Client: The target is Methyltransferase domain protein from Bacteriovorax sp. DB6_IX: MDQRFDIFVDSHLLHCLGSLKSVQEYLLKLKSVARPGARIIIETMVISKGLLKSDSMCRDDGYIIKDLLGVGRRIIFDGRFIENLVLKLGFRIDYLNFPVGAKFVLDGKRVESLESDPDVIQLILRIP

The starting design is an antibody Fv: VH: EVQLVQSGPELKKPGASVKVSCKASGYTSTSRGVNWVRQAPGQGLEWMGWINVDTGKPTYADDFKGRFVFSLDTSVSTAYLQISSLKAEDTAVYYCERGYFFENWGQGTLVTVSS VL: DIQVTQSPSSLSASVGDRVTITCITSTDDDGFRNWYQQKPGKVPKLLISGASLLDPGVPSRFSGSGSGTDFTLTISSLQPEDVATYYCLQFGFSSVTFGQGTKVEIK

Predicted structure:
């Protein structure tokens, strides 16, 4: 028996899915269990100026895959790519922000951020 | 709303060169790359490579390293494919593509190489 | 390098038949899987993106699915206007590869 929801909060899960396929499947699953007009609040990693791009880039590439030994895989989006992806998947964007100075620290043992750490994007999506 | 308009058909002799243009219009925000795809008559689609519009760095598929050159003129939102030392087997329709999901194609440019 | 094998290379079916076209990639990469319809003299038309997302305006008799290295295009009830060549595409981190194409005809 399915439950339907009005609000979802994705606190840092998206970039832990580790693949574009998994991100697509996850977002489509949220859409399938949501009521029309539901909101999805997302905070996730985006490519920063200091982040070294992996040799696994595709095209202008909308994303990077990082395999962090002892931590797991991360998918890190270009900000324009994730914006276009959620629109392609049929979401509306009610809010989009790149908080100045906010970073995800990739090394779980480190406190201070580096320029090479990912930046943050904040999104509120709505299901039409 | 976003259109890629390619230059018209070309008839060339072996040994000549050709330059196909691909102009973006109506774009305010676009993907960072332009792909080039070849289709010889009666044949399938072949990815030739792409060019990064931010850096100008081309990447060529193995079969297209040599006589094929991708370039940009960002002042007029135009990408170019140049083929030198044309051969009969270069006869094909050449498509440009510029989308995040490989969905935004130009109309194609027929290049015919005939002696 | 990712290789894509599309099958069959051609098929002939009656109006109303269920038609399935398959592409197999050499590895289960992280890329997008698309399907295109191309009629003679026309640019390829996107039908399905991301293995299963029907593009706007595409008839609902078209569907796509995929698991691991295999992904398929299905036409649930073939119509005369579906006579075309169909191509799959895998595009991801390390490569961009089209399938060889499947020519679909009506008996």
């Amino acid at each position: 028996m399915d439950q339907r929801f009005d609000i979802f909060v994705d606190s840092h899960l998206l970039h832990c899915l580790g693949s574009l396929k998994s991100v697509q499947e996850y977002l489509l699953k949220l859409k399938s269990v949501a009521r029309p007009g539901a909101r999805i609040i997302i905070e996730t990693m985006v490519i920063s100026k200091g982040l070294l791009k992996s040799d696994s880039m595709c095209r202008d590439d909308g994303y990077i895959i990082k395999d962090l030994l002892g931590v797991g895989r991360r998918i890190i989006f270009d900000g324009r790519f994730i914006e276009n992806l959620v629109l392609k998947l049929g979401f509306r964007i009610d809010y989009l922000n790149f908080p100045v100075g906010a970073k995800f620290v990739l090394d779980g043992k480190r406190v201070e951020s580096l320029e090479s750490d990912p930046d943050v994007i904040q999104l509120i999506l709505r299901i039409p | 709303e976003v259109q890629l308009v390619q230059s018209g058909p070309e008839l060339k002799k072996p040994g000549a060169s050709v330059k196909v243009s691909c102009k973006a219009s109506g774009y305010t925000s676009t993907s960072r790359g332009v792909n080039w795809v070849r289709q010889a008559p009666g044949q399938g689609l072949e990815w030739m490579g792409w060019i990064n519009v931010d850096t100008g760095k081309p990447t060529y598929a193995d079969d297209f390293k040599g006589r094929f050159v991708f370039s940009l003129d960002t002042s007029v939102s135009t990408a170019y494919l140049q083929i030198s030392s044309l051969k009969a087997e270069d006869t094909a329709v050449y498509y440009c593509e510029r989308g995040y999901f490989f969905e935004n194609w130009g109309q194609g440019t027929l290049v015919t190489v005939s002696s | 390098d990712i290789q894509v094998t599309q099958s069959p290379s051609s098929l002939s079916a009656s109006v109303g038949d269920r038609v399935t076209i398959t592409c197999i990639t050499s590895t289960d990469d992280d890329g997008f899987r698309n399907w295109y319809q191309q009629k003679p003299g026309k640019v390829p038309k996107l039908l399905i993106s991301g293995a299963s997302l029907l593009d706007p305006g595409v008839p609902s008799r078209f569907s796509g699915s995929g698991s691991g290295t295999d992904f398929t295009l299905t036409i649930s009830s073939l119509q005369p206007e579906d006579v075309a060549t169909y191509y799959c595409l895998q595009f991801g981190f390390s490569s961009v590869t089209f399938g060889q194409g499947t020519k679909v005809e009506i008996k």

Consultant: Every structure here is a computed model of the two together, and every outcome is a prediction rather than a measurement.

Client: Numbering sequentially along each chain, the first round makes heavy Arg32Gln and heavy Asn52Phe. What happens?

Consultant: Predicted affinity is about the same, so the start remains the working design. Gln32 trades a salt bridge with target Asp78 for a hydrogen bond and removes a positive charge beside target Arg80. Phe52 gives up a hydrogen bond to target Asp60 and rests against target Leu52. The pose shifts, and gains and losses may cancel.

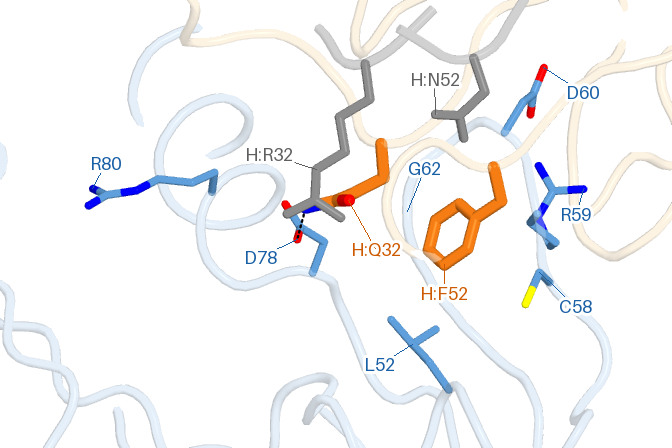
Heavy Arg32Gln and Asn52Phe, with old side chains gray, new ones orange, and target residues including Leu52, Asp60 and Asp78 blue. The close-ups each come from a single predicted structure, whose polar contacts are dashed; the discussion ignores those that don't recur across predictions.

Client: What about heavy Tyr100Phe with light Gly50Leu?

Consultant: That ranks higher and becomes the working design. Phe100 meets target Arg80, Phe81 and Asn84, as tyrosine does. Leu50 keeps the backbone hydrogen bond to target Gln24 and adds packing against it, while light Phe32 gains contact with target Phe81. The extra buried surface may explain the gain, though neither edit is isolated.

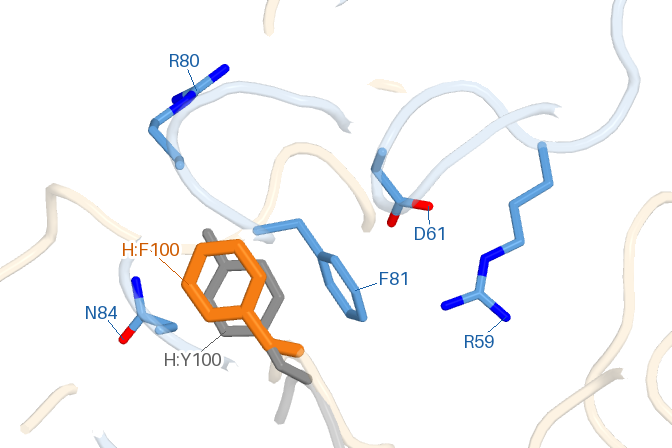
Heavy Tyr100Phe beside target Arg80, Phe81 and Asn84.

Client: Next come heavy Phe100Val and light Leu50His.

Consultant: Predicted affinity is far lower, and both are dropped. The binder has no reliable placement, so new contacts cannot be read. Removing the ring beside target Phe81 while putting a polar ring by target Gln24 may disturb both patches.

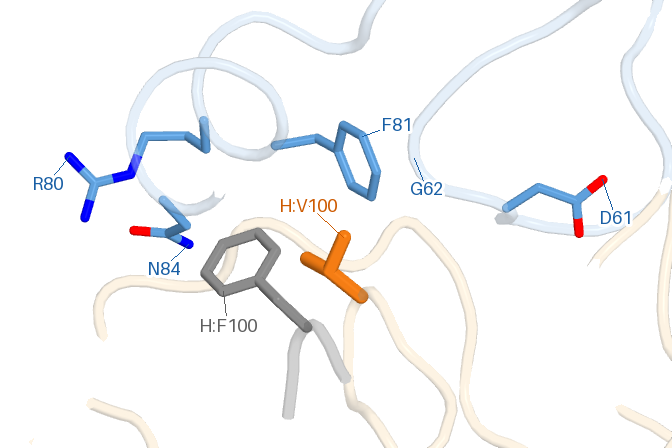
Heavy Phe100Val with target Arg80, Phe81 and Asn84.

Client: And heavy Phe101Leu with light Ser49His?

Consultant: The pair ranks far lower, with no dependable pose. In the working design, Phe101 lies against target Phe81, Asn84, Leu85 and Lys88 along a helix, while the framework residue Ser49 only grazes that lysine. Leucine may cover the helix poorly, or histidine may crowd it.

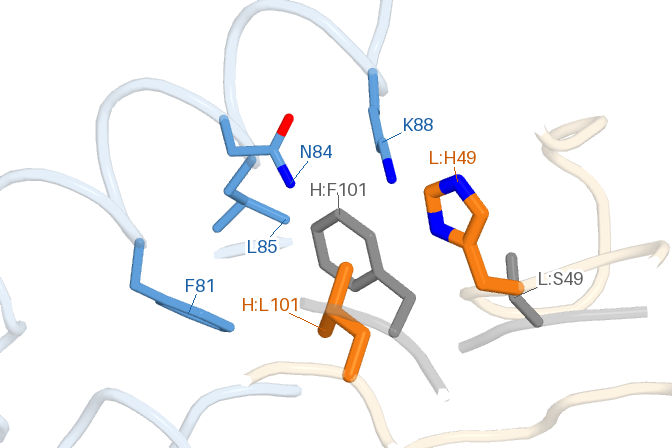
Heavy Phe101Leu and light Ser49His near target Phe81, Asn84, Leu85 and Lys88.

Client: How does heavy Phe100Val fare alongside heavy Ser31Thr?

Consultant: It ranks lower than the working design. Val100 still reaches target Phe81 and Asn84 but loses Arg80. Heavy position 31 stays marginal, brushing target Arg80 instead of Asp61. A flat ring can lie along an arginine side chain, and valine is probably too short to do so.

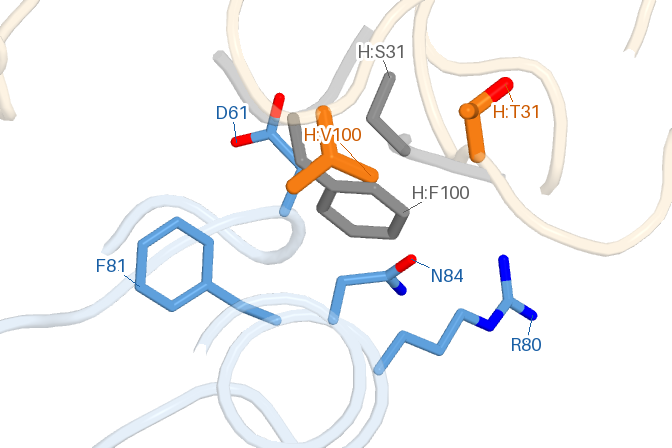
Heavy Phe100Val and Ser31Thr with target Asp61, Arg80, Phe81 and Asn84.

Client: What do light Leu50Ser and light Leu53Glu do?

Consultant: Predicted affinity is much lower, and the complex is too uncertain to read. Serine offers less surface to target Gln24 than leucine does. Leu53 only skims target Leu89, but a charge could be costly beside that nonpolar residue. Either edit could be responsible.

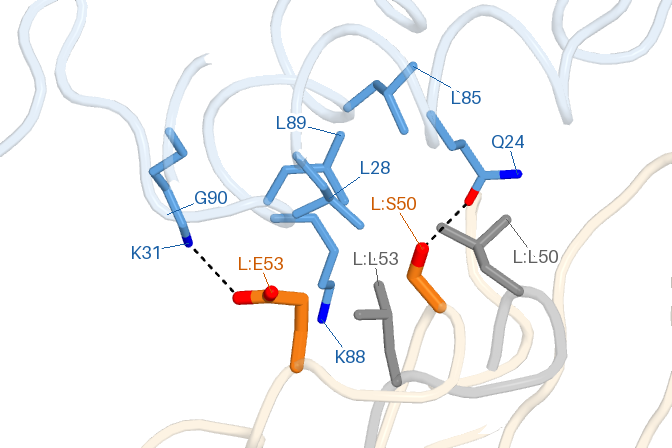
Light Leu50Ser and Leu53Glu near target Gln24, Leu28 and Leu89.

Client: Suppose the edits are light Leu50Ala and light Ser94Ala.

Consultant: The design ranks lower. Ala50 keeps the backbone hydrogen bond to target Gln24 but loses the packing, which suggests that leucine's side chain contributes. Light position 94 moves its faint contact from target Cys58 to Arg59. Light Phe93 also loses target Ile65, so the cost may be shared.

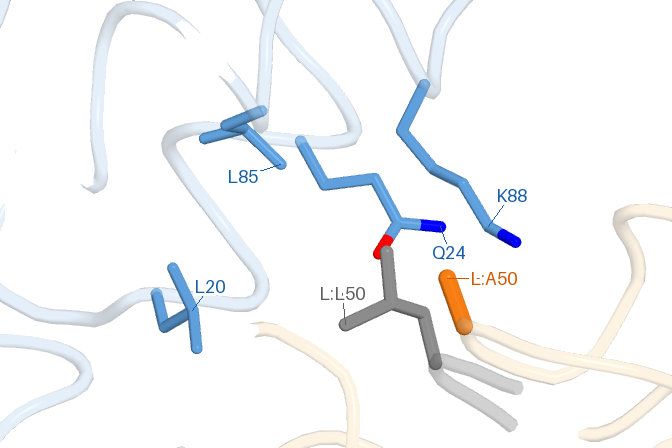
Light Leu50Ala with target Leu20, Gln24, Leu85 and Lys88.

Client: What about heavy Phe100Tyr with light Ser49Thr?

Consultant: Predicted affinity is essentially unchanged, and the working design stays. Tyr100 covers the same target Arg80, Phe81 and Asn84, and Thr49, like serine, hardly reaches target Lys88. Heavy position 100 seems to accept either ring, with the hydroxyl mattering little.

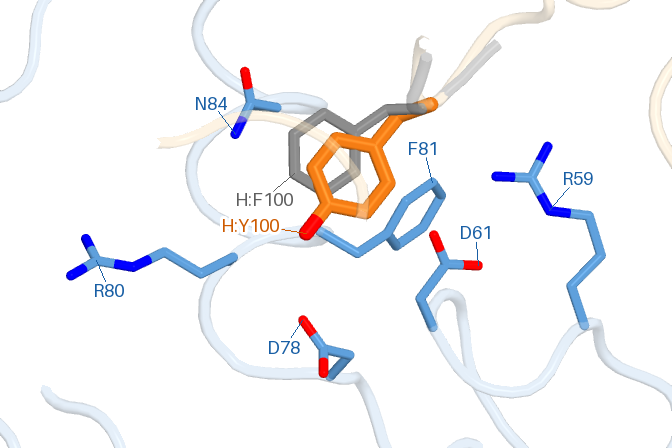
Heavy Phe100Tyr among target Asp61, Arg80, Phe81 and Asn84.

Client: The next round pairs heavy Asp54Ser with heavy Phe101His.

Consultant: It ranks far lower and yields no trustworthy pose. Serine cannot form Asp54's salt bridge to target Arg80. Histidine is smaller and more polar than phenylalanine, plausibly a poor match for target Phe81 and Leu85. The two effects cannot be separated.

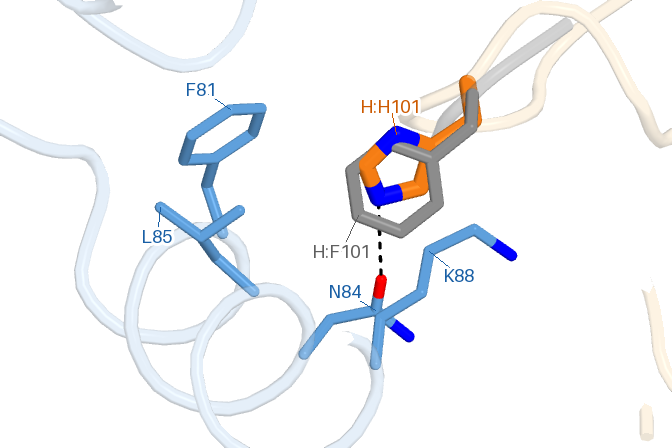
Heavy Phe101His beside target Phe81, Asn84, Leu85 and Lys88.

Client: And heavy Arg32Leu together with light Phe32Leu?

Consultant: The ranking holds about level, so neither is kept. Heavy Leu32 lies against target Asp61, Asp78 and Arg80, losing the salt bridge to Asp78 but also the like charge near Arg80, perhaps an even trade. Light Leu32 keeps target Leu20 and lets go of Phe81.

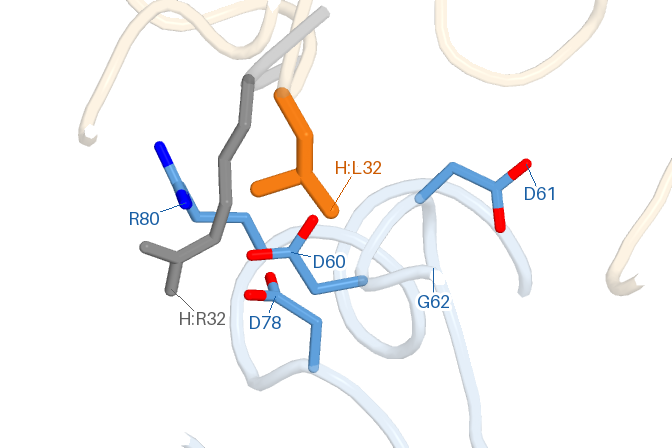
Heavy Arg32Leu with target Asp61, Asp78 and Arg80.

Client: What follows from heavy Phe100Gly and light Ser52Arg?

Consultant: Much lower predicted affinity, with no settled arrangement of the complex. Glycine removes the ring facing target Arg80, Phe81 and Asn84 and may loosen the loop. Ser52 has no steady target contact, so the missing ring is the likelier cause, though the new arginine could also interfere.

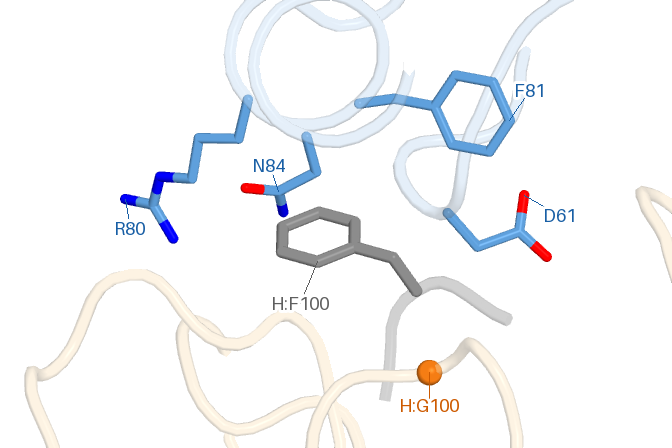
Heavy Phe100Gly near target Arg80, Phe81 and Asn84.

Client: How about heavy Asp54Leu with light Leu50Pro?

Consultant: That ranks far lower. Leu54 exchanges the salt bridge to target Arg80 for contact with target Leu52. Pro50 scarcely meets target Gln24 and loses the hydrogen bond, possibly because proline constrains the backbone and has no amide hydrogen. Heavy Arg32 also loses its contacts with target Asp78 and Arg80.

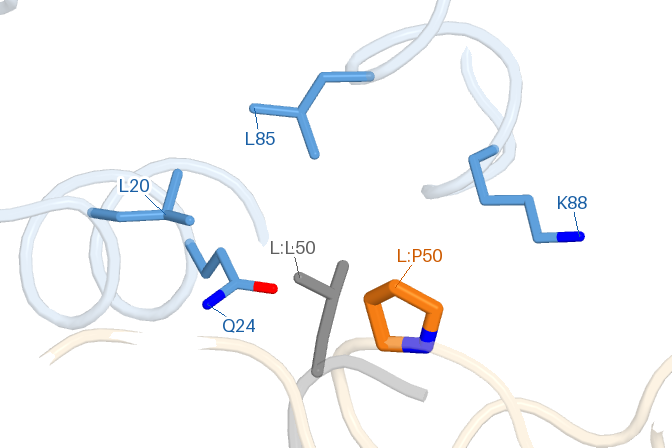
Light Leu50Pro beside target Leu20, Gln24, Leu85 and Lys88.

Client: Now heavy Ser31Arg and heavy Phe101Tyr.

Consultant: Predicted affinity is lower. Arg31 only brushes target Asp61, as serine does, and Asp78. Tyr101 hydrogen-bonds to the backbone of target Asn84 and Leu85 but loses the packing against Leu85, and heavy Arg32 again parts from target Asp78 and Arg80. The new hydrogen bonds apparently do not repay those losses.

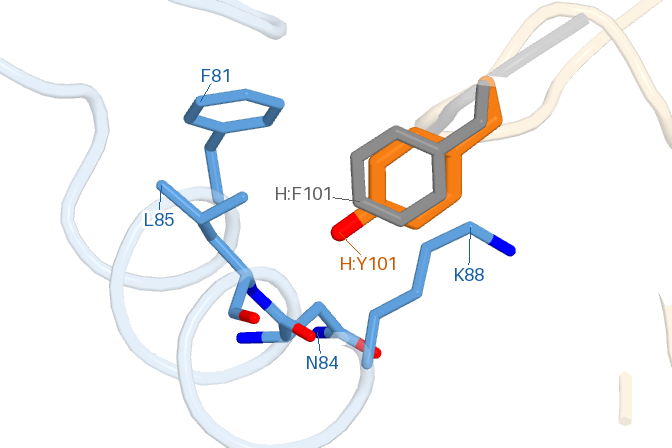
Heavy Phe101Tyr with target Phe81, Asn84, Leu85 and Lys88.

Client: What about heavy Gly33Leu with heavy Phe100Tyr?

Consultant: It ranks higher, and both edits enter the working design. Where glycine only grazes target Asp61, Leu33 lies along the target loop of Arg59, Asp60 and Asp61. Tyr100 keeps the helix contacts and adds target Asp61, plus a backbone hydrogen bond to target Arg59. Heavy Ser31 and the backbone of heavy Arg32 gain hydrogen bonds to that loop, although heavy Asp54 loses its salt bridge. Since the earlier round with Phe100Tyr comes out level, leucine filling a gap is the likelier driver, but it is never tested alone.

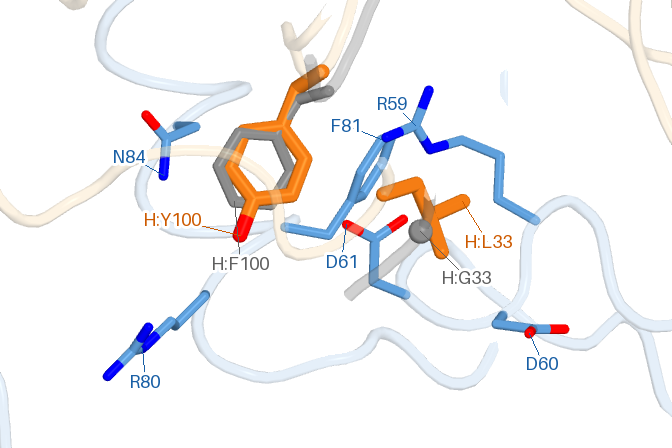
Heavy Phe100Tyr and Gly33Leu with target Arg59, Asp60, Asp61 and Phe81.

Client: From there, what do heavy Arg32Leu and light Gly31Ile give?

Consultant: Lower predicted affinity. Leu32 retains target Asp61 but loses Asp78 and Arg80. Ile31 finds no steady partner, whereas glycine skims target Tyr63. Heavy Ser31 loses its bond to target Arg59, and light Asp30 its packing with target Ser19 and Leu20, though light Ser49 gains a hydrogen bond to target Lys88. Arg32Leu appears tolerated earlier, so the isoleucine or the changed surroundings may matter.

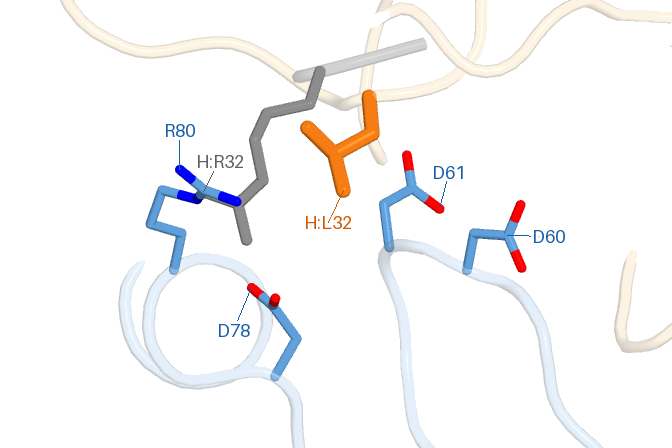
Heavy Arg32Leu near target Asp60, Asp61, Asp78 and Arg80.

Client: And heavy Ser31Tyr with light Gly92Asn?

Consultant: The pair ranks far lower. Tyr31 leans on target Asp61 without serine's hydrogen bonds to target Arg59 and Asp61. Light position 92 shifts its faint contact from target Cys58 and Arg59 to Tyr63. Despite some new contacts nearby, heavy Leu33, heavy Tyr100 and light Leu50 lose packing with target Arg59, Asp61 and Gln24, respectively. Added bulk at either site may disturb the fit.

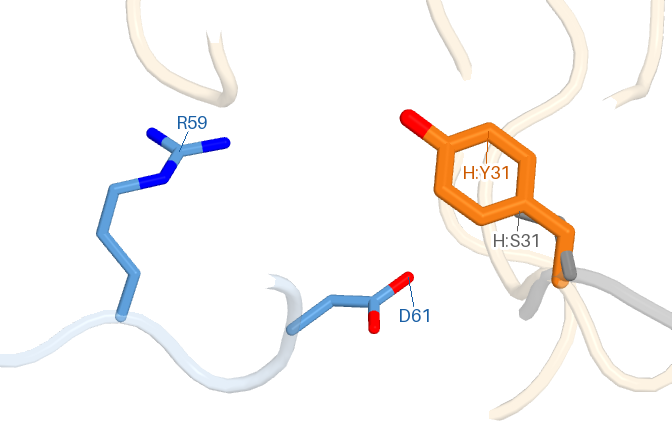
Heavy Ser31Tyr beside target Arg59 and Asp61.

Client: Which design is best overall?

Consultant: The one carrying heavy Gly33Leu and light Gly50Leu, with heavy position 100 back at tyrosine. Its predicted affinity is far higher than the start's, and its interface is modelled with moderate confidence.

Its sequence is: VH: EVQLVQSGPELKKPGASVKVSCKASGYTSTSRLVNWVRQAPGQGLEWMGWINVDTGKPTYADDFKGRFVFSLDTSVSTAYLQISSLKAEDTAVYYCERGYFFENWGQGTLVTVSS VL: DIQVTQSPSSLSASVGDRVTITCITSTDDDGFRNWYQQKPGKVPKLLISLASLLDPGVPSRFSGSGSGTDFTLTISSLQPEDVATYYCLQFGFSSVTFGQGTKVEIK

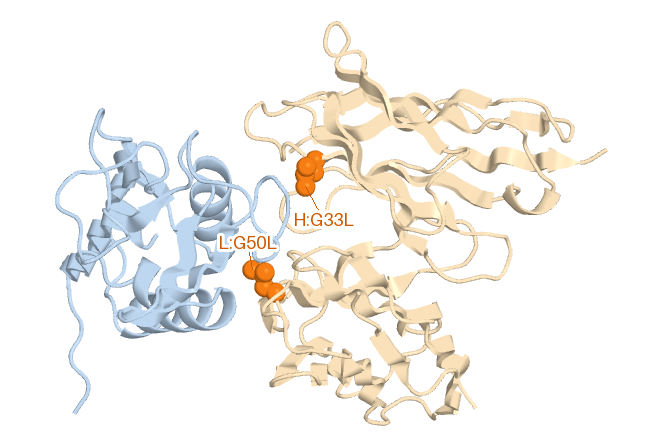
The whole final complex, with the target pale blue, the binder pale orange and side chains that differ from the start as orange spheres.

Client: What does this target want from a binder?

Consultant: The predictions favor aromatic rings against the target helix from Arg80 to Lys88: tyrosine or phenylalanine at heavy 100, and phenylalanine at heavy 101. They favor leucine at light 50 against target Gln24, and leucine at heavy 33, with a small hydrogen-bonding serine at heavy 31, along the target loop from Arg59 to Asp61. Heavy Arg32 pairs with target Asp78 but seems more negotiable. Heavy Trp50 and light Asp30, Asp55, Phe91 and Phe93 also carry modelled contacts, though alternatives there are untested.

Because the edits come in pairs, these preferences are inferences. With that caution, the predictions argue against small residues at heavy 100, leucine or more polar rings at heavy 101, bulk at heavy 31, and small, polar or proline residues at light 50.